# A nanobody interface on a clostridial tetratricopeptide repeat protein

The starting design is a 112-residue nanobody that lies across the helices and loops of a *Clostridium* tetratricopeptide repeat protein, or possibly one domain of it.

Target: MLYKFSVTAKVLLEKTLNKSNINHLDDDIIFLLASSYEANGSKTKATENYDKYILNYNEGSYIQEAYYRAALLYKDININKGKEYANKIIINYPNSIYNNNYVKEIMKL

Starting binder: EVQLVESGGGLVQAGGSLRLSCVASGITISNRLMAWYRQPPGNERDWVATILRRNTLYADSVKGRFTVSRDNAKNTLYLQMNSLEPEDTATYYCWDQRLNIWGQGTLVTVSS

The two are predicted to dock like this:
Amino acid sequence: MLYKFSVTAKVLLEKTLNKSNINHLDDDIIFLLASSYEANGSKTKATENYDKYILNYNEGSYIQEAYYRAALLYKDININKGKEYANKIIINYPNSIYNNNYVKEIMKL
Amino acid sequence: EVQLVESGGGLVQAGGSLRLSCVASGITISNRLMAWYRQPPGNERDWVATILRRNTLYADSVKGRFTVSRDNAKNTLYLQMNSLEPEDTATYYCWDQRLNIWGQGTLVTVSS
Repeated sequence: MLYKFSVTAKVLLEKTLNKSNINHLDDDIIFLLASSYEANGSKTKATENYDKYILNYNEGSYIQEAYYRAALLYKDININKGKEYANKIIINYPNSIYNNNYVKEIMKL
Repeated sequence: EVQLVESGGGLVQAGGSLRLSCVASGITISNRLMAWYRQPPGNERDWVATILRRNTLYADSVKGRFTVSRDNAKNTLYLQMNSLEPEDTATYYCWDQRLNIWGQGTLVTVSS
């Protein structure tokens, strides 16, 4: 993981924020916004947007990844929420690449 | 094993066009958040374009000249580059956000 990645994420985040202000949020833009905040180290804003994605697009193309990334972020913020999202992966998506050791470790906390 | 393999780079005259390809194996690229980046000689890697399920975004420097797309049947991401200028000279990289993986890059050289 290189620091150049975080600089690139900042430019993408700025572009995404501008698009989200012009367009009413669709599932792509909410997911991109959450991912961009995460890449820039803004965990609170990342989880807020992953929650929004999960609430509004629970059958969306990025739902498994949203559960996964939010679970990992919530591990240090709100463990009950982290476990809730990790459990969604285990129960609803048992064959997912996201049903992995990181998710299972969250359930043990 | 998951791999992204870029191709299509080469030497082209200013004003010309190239199409870059990024063939994926080990994943299905449909609907995935993927991007093209480029690293000019002696410079940092810069964001070029991003593709999601229904949206594309472009850096201001390439908007209107470059188009990102994908062919799900061929599991391939494309970057169509038109009206190339010397400042587009760089190694171009394909990136998958979910796995945070990069291809090896393909060199594009635009001569004046």

Numbering is sequential along each chain and follows no antibody scheme. The binder's CDR1 touches target Phe31 and Tyr62, its CDR2 covers the acidic Asp26–Asp28 stretch and Leu32, and its CDR3 reaches Glu65, Arg69 and Tyr98. Framework residues rest on the target's N-terminal helix. All structures and effects on binding are computed predictions, not measurements.

## CDR1 and CDR3 near the target's aromatic residues

The first mutant, p.Asn31Leu with p.Gln97Lys, is predicted to be a far worse binder. In the starting design, binder Asn31 makes a backbone hydrogen bond with target Tyr62, and Gln97 bonds to target Glu65 and Arg69. The mutant has no reliable pose, and neither replacement can be singled out.

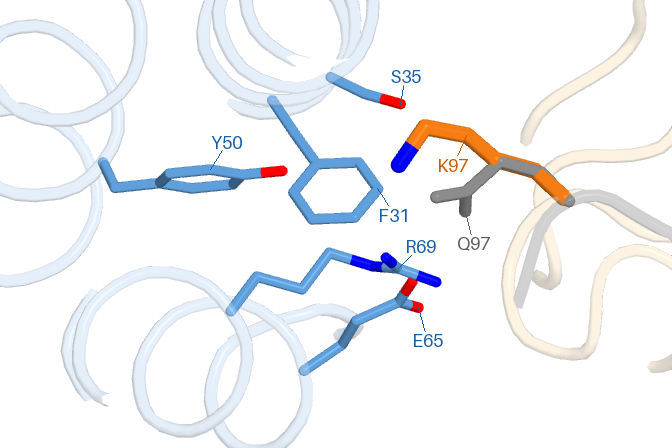
p.Gln97Lys on the earlier pose near target Glu65 and Arg69, with the old side chain gray, the new orange and target residues blue. Throughout, dashed lines are the polar contacts of just the one model drawn; only those that persist from model to model count as bonds in the text.

As a result of p.Arg98Phe, predicted affinity increases, and this mutant becomes the running best. Arginine formed a salt bridge with target Glu65 and a hydrogen bond with Tyr98. Phenylalanine gives these up, but still packs against both residues, adds target Phe31 and Tyr62, and makes a backbone hydrogen bond with Arg69. Fuller packing among the aromatics plausibly outweighs the lost charge. The pose also shifts: binder Arg32 bonds to target Tyr98, and binder Trp47 leaves target Leu12 and Lys15 for Thr8.

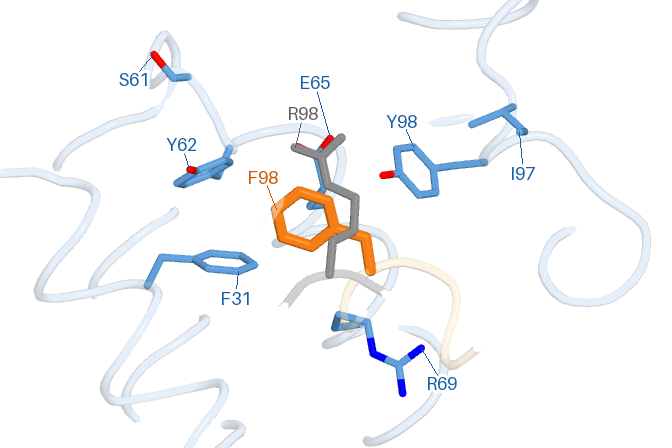
p.Arg98Phe among target Phe31, Tyr62, Glu65, Arg69 and Tyr98.

## CDR2 over Leu32 and the acidic stretch

With p.Leu57Gln, the binder is expected to hold the target far less firmly. Leucine packs against target Leu32, whereas glutamine yields no dependable pose. A polar amide is probably ill suited to this nonpolar contact.

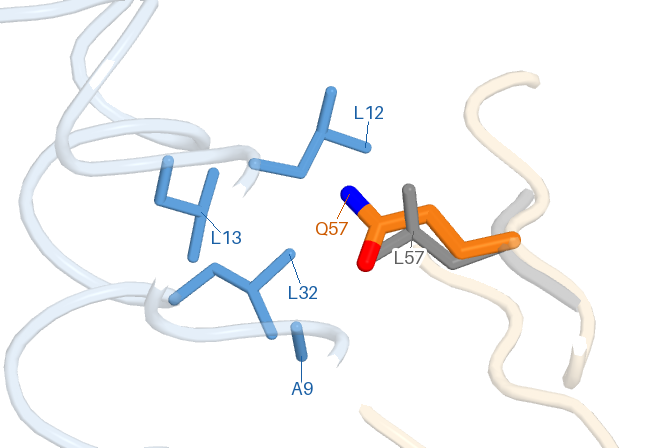
p.Leu57Gln on the earlier pose, near target Leu12 and Leu32.

The p.Leu52Phe and p.Leu99Phe double mutant should, by prediction, bind much less avidly than the running best. The leucines rest on target Leu32 and Tyr98, respectively, and the complex becomes uncertain without them. Either ring may be too bulky for its site.

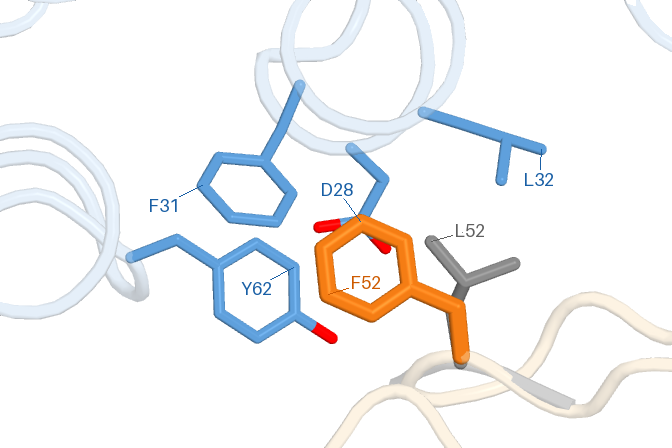
p.Leu52Phe on the earlier pose, near target Asp28, Phe31, Leu32 and Tyr62.

The model suggests that p.Asn55His leaves affinity higher than before, and the replacement is carried forward. In the shifted pose, asparagine only grazes target Asp28 and Ile29. Histidine packs against both and hydrogen-bonds to Asp26, so its larger polar ring appears to close a gap.

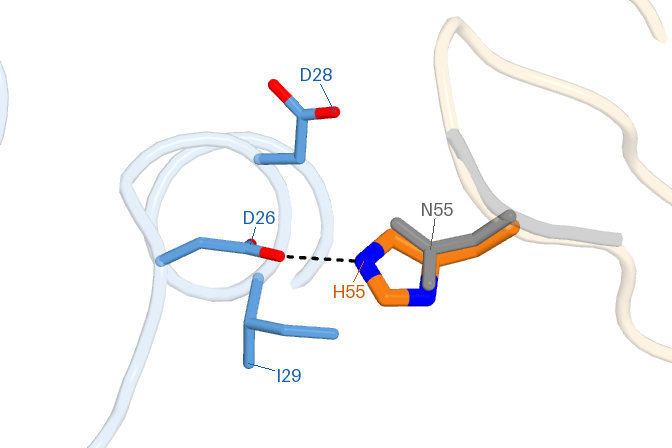
p.Asn55His beside target Asp26, Asp28 and Ile29.

Predicted binding after p.Leu57Lys is greatly reduced. The leucine that lay against target Leu32 gives way to a charged residue, and no trustworthy pose emerges. Together with the glutamine mutant, this suggests that position 57 needs a nonpolar side chain.

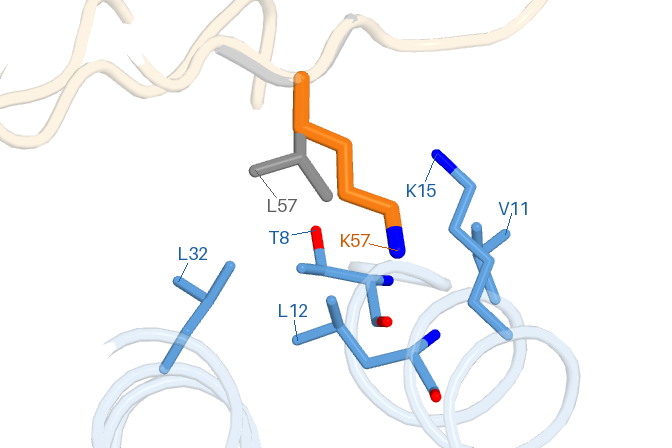
p.Leu57Lys on the earlier pose, near target Leu12, Lys15 and Leu32.

Combining p.Leu33Ala with p.Leu52Arg gives what is probably a much worse binder, according to the model. Binder Leu33 covers target Phe31, while Leu52 sits against target Asp28, Leu32 and Tyr62. The mutant cannot be placed with confidence. Trimming one nonpolar contact and charging the other could each be costly.

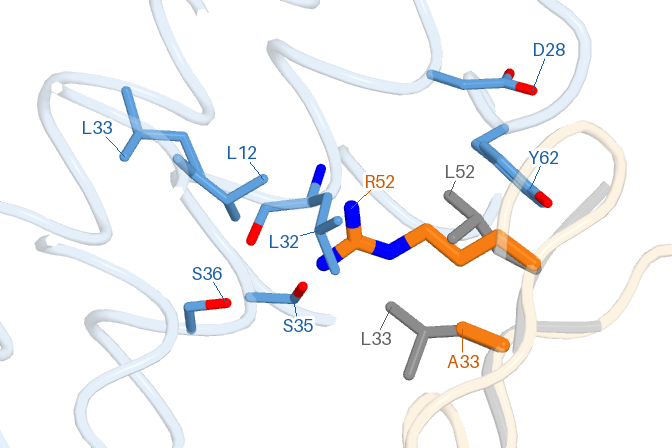
p.Leu52Arg and p.Leu33Ala on the earlier pose, near target Asp28, Leu32 and Tyr62.

As a result of p.Leu52Gln, computed affinity falls steeply. Again the pose is unresolved, this time with position 52 altered alone. The site between target Asp28, Leu32 and Tyr62 seems to favor leucine's compact nonpolar shape.

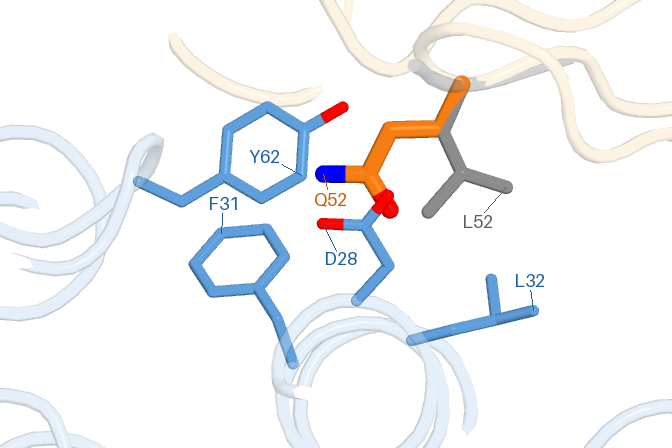
p.Leu52Gln on the earlier pose, near target Asp28, Phe31, Leu32 and Tyr62.

With p.Arg53Ser, the binder is predicted to hold the target less firmly. Arginine forms salt bridges with target Asp27 and Asp28, bonds to Ser61, and packs against Asp28, Ser61 and Tyr62. Serine hydrogen-bonds to Asp28 and keeps the backbone bond with Tyr62, but loses the rest, while binder Leu57 leaves target Leu32. Lost packing may matter as much as lost charge.

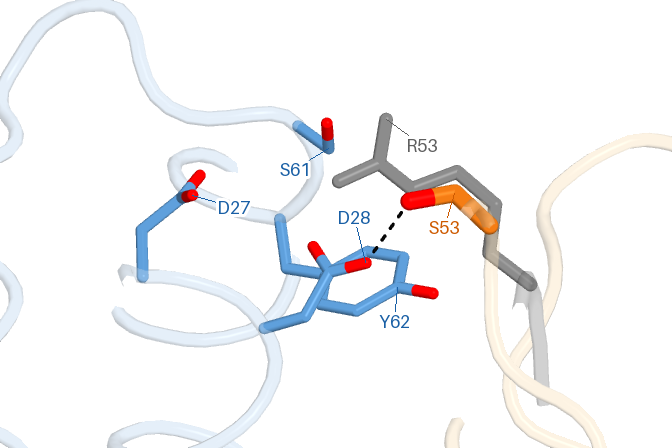
p.Arg53Ser beside target Asp27, Asp28, Ser61 and Tyr62.

## Across CDR2 and CDR3

The p.Arg53Pro and p.Phe98Ile mutant is expected to bind about as avidly as the running best, which stays in place. Proline loses the salt bridges but, unlike serine, packs against target Asp28 and Tyr62. Isoleucine retains all of phenylalanine's partners. Charge at position 53 thus seems dispensable in this pairing, although one replacement could be offsetting the other.

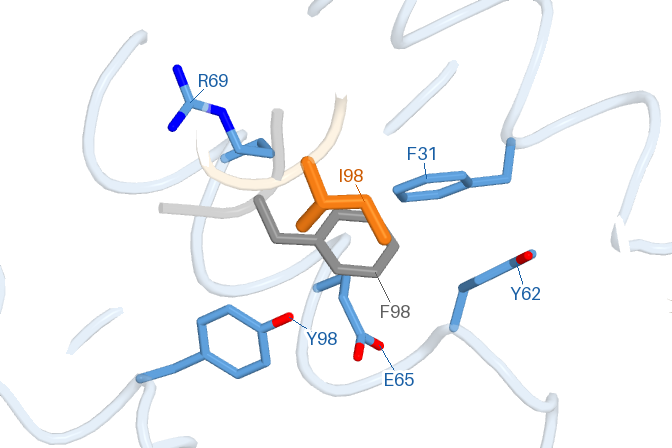
p.Phe98Ile among target Phe31, Tyr62, Glu65, Arg69 and Tyr98.

The model suggests that p.Thr50Val with p.Arg54Lys raises affinity, and both enter the running best. Threonine scarcely reaches target Leu32, whereas the similarly shaped but nonpolar valine packs against Phe5. Arginine formed salt bridges along target Asp26–Asp28; lysine keeps the Asp26 bridge and makes a backbone hydrogen bond with Asp28. Binder Gln97 also gains hydrogen bonds to target Glu38 and Tyr50. The gain cannot be assigned to either replacement alone.

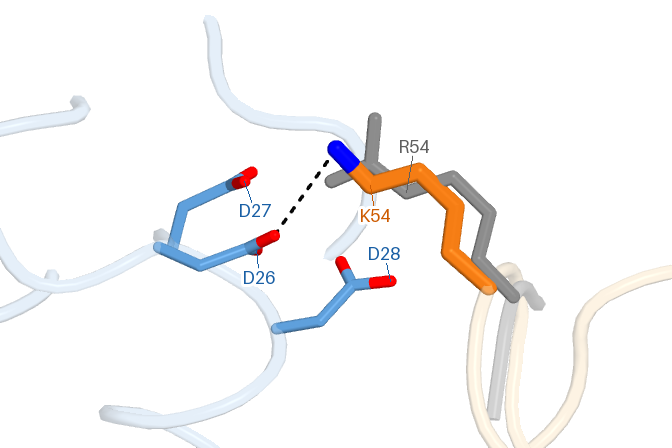
p.Arg54Lys beside target Asp26, Asp27 and Asp28.

## CDR3 and its neighbors around Tyr62 and Tyr98

After p.Phe98Met, predicted binding is sharply reduced. Methionine still touches target Phe31 and Glu65, but loses Tyr62, Tyr98 and the backbone bond with Arg69, and binder Leu99 leaves target Tyr68. The flexible chain apparently fills the site poorly, and salt bridges gained elsewhere do not compensate.

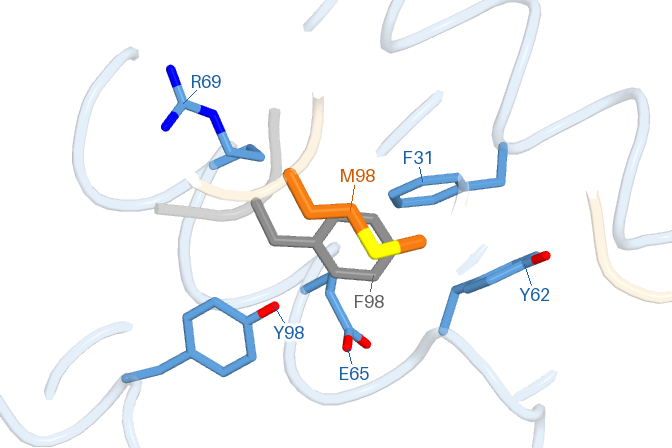
p.Phe98Met among target Phe31, Tyr62, Glu65, Arg69 and Tyr98.

The reversion p.Val50Thr, paired with p.Gln97Phe, is modelled as a far worse binder. Threonine touches target Phe5 as valine does. Phenylalanine packs against target Ser35 and Arg69, but cannot make glutamine's hydrogen bonds to Glu38 and Tyr50. Their loss is a plausible cause, though the reversion may contribute.

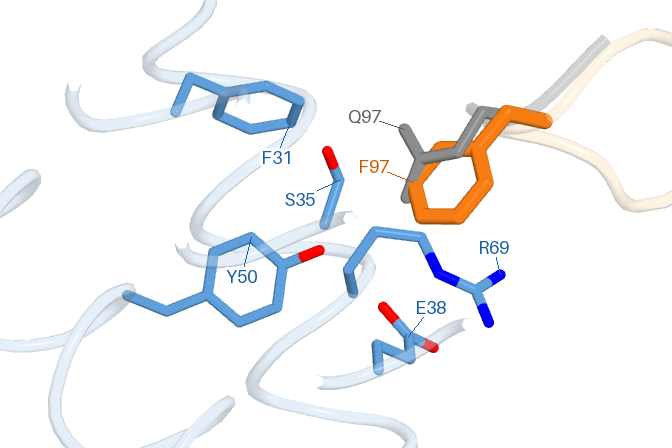
p.Gln97Phe near target Ser35, Glu38, Tyr50 and Arg69.

As a result of p.Phe98Leu, predicted affinity drops markedly. No reliable pose replaces phenylalanine's fit among target Phe31, Tyr62 and Tyr98. Nonpolar character alone appears insufficient, and the contacts do not explain why isoleucine was tolerated alongside binder Pro53.

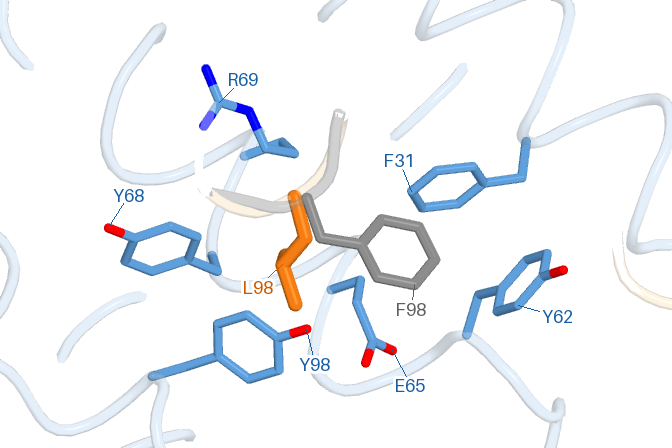
p.Phe98Leu on the earlier pose, near target Phe31, Tyr62, Tyr68 and Tyr98.

With p.Leu99Ile, the modelled binder holds the target much less firmly. Leucine packs against target Tyr68 and Tyr98, while isoleucine makes no lasting contact. Binder Trp47 and Leu57 also lose target Phe5 and Leu32, respectively. Branching closer to the backbone may spoil a fit that depends on leucine's shape.

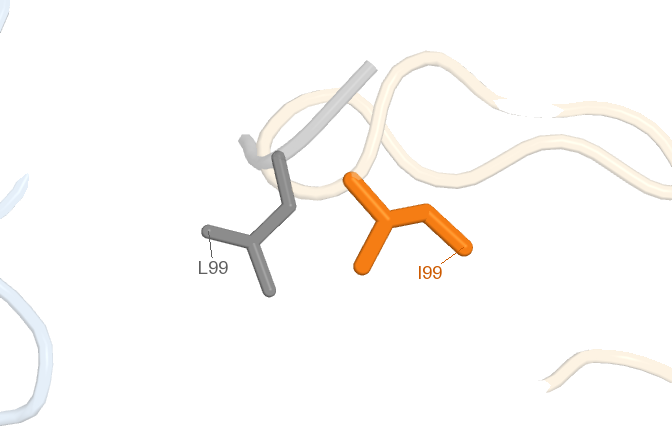
p.Leu99Ile with the old binder laid onto the new pose, where no target residue is close enough to be drawn.

The p.Arg32Pro mutant is predicted to bind far less avidly than the running best. Arginine hydrogen-bonds to target Tyr98; proline instead packs against Tyr62 and bonds to it through the backbone. Binder Asn31 loses its own bond with Tyr62, and binder Arg53 its salt bridge with target Asp27. Proline's constrained backbone may disturb CDR1 as well as removing the link to Tyr98.

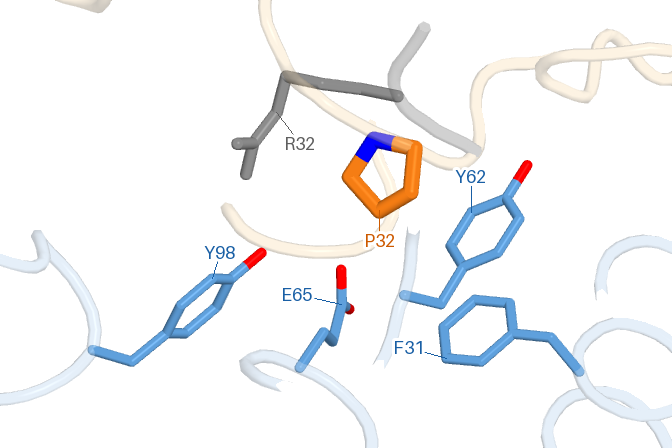
p.Arg32Pro near target Phe31, Tyr62, Glu65 and Tyr98.

## The interface as a whole

The best design overall carries p.Thr50Val, p.Arg54Lys, p.Asn55His and p.Arg98Phe. It is predicted to bind far better than the starting design, through a confidently modelled interface.

Final binder: EVQLVESGGGLVQAGGSLRLSCVASGITISNRLMAWYRQPPGNERDWVAVILRKHTLYADSVKGRFTVSRDNAKNTLYLQMNSLEPEDTATYYCWDQFLNIWGQGTLVTVSS

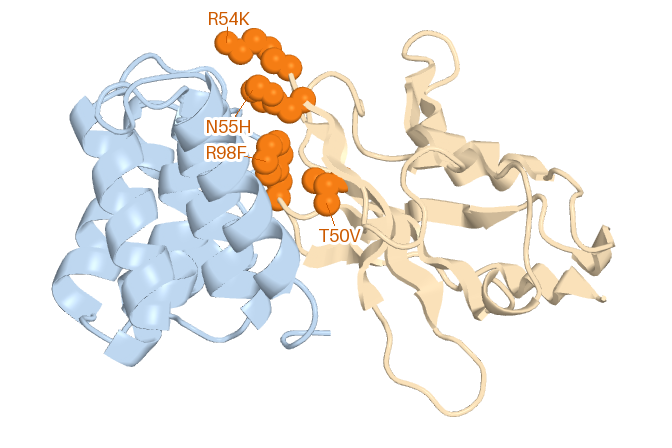
The final complex, with the target pale blue, the binder pale orange and side chains that differ from the start as orange spheres.

The predictions favor a closely fitted nonpolar center. Binder Phe98 suits the site formed by target Phe31, Tyr62, Glu65 and Tyr98. Around it, they favor keeping leucine at binder positions 52 and 57 against target Leu32, at 99 against Tyr68 and Tyr98, and, less certainly, at 33 against Phe31.

At the edges, they favor polar partners: binder His55 for target Asp26, Arg32 for target Tyr98, and probably Gln97 for target Glu38 and Tyr50. Position 53 appears to need packing against target Asp28 and Tyr62, which arginine supplies along with salt bridges. Binder Val50 at target Phe5 and Lys54 at Asp26 are supported only as a pair.

The predictions disfavor polar or charged residues at binder positions 52 and 57, serine at 53 and proline at 32. Even conservative replacements, such as methionine or leucine at 98 and isoleucine at 99, are best avoided, since this target appears to select for shape as well as nonpolar character.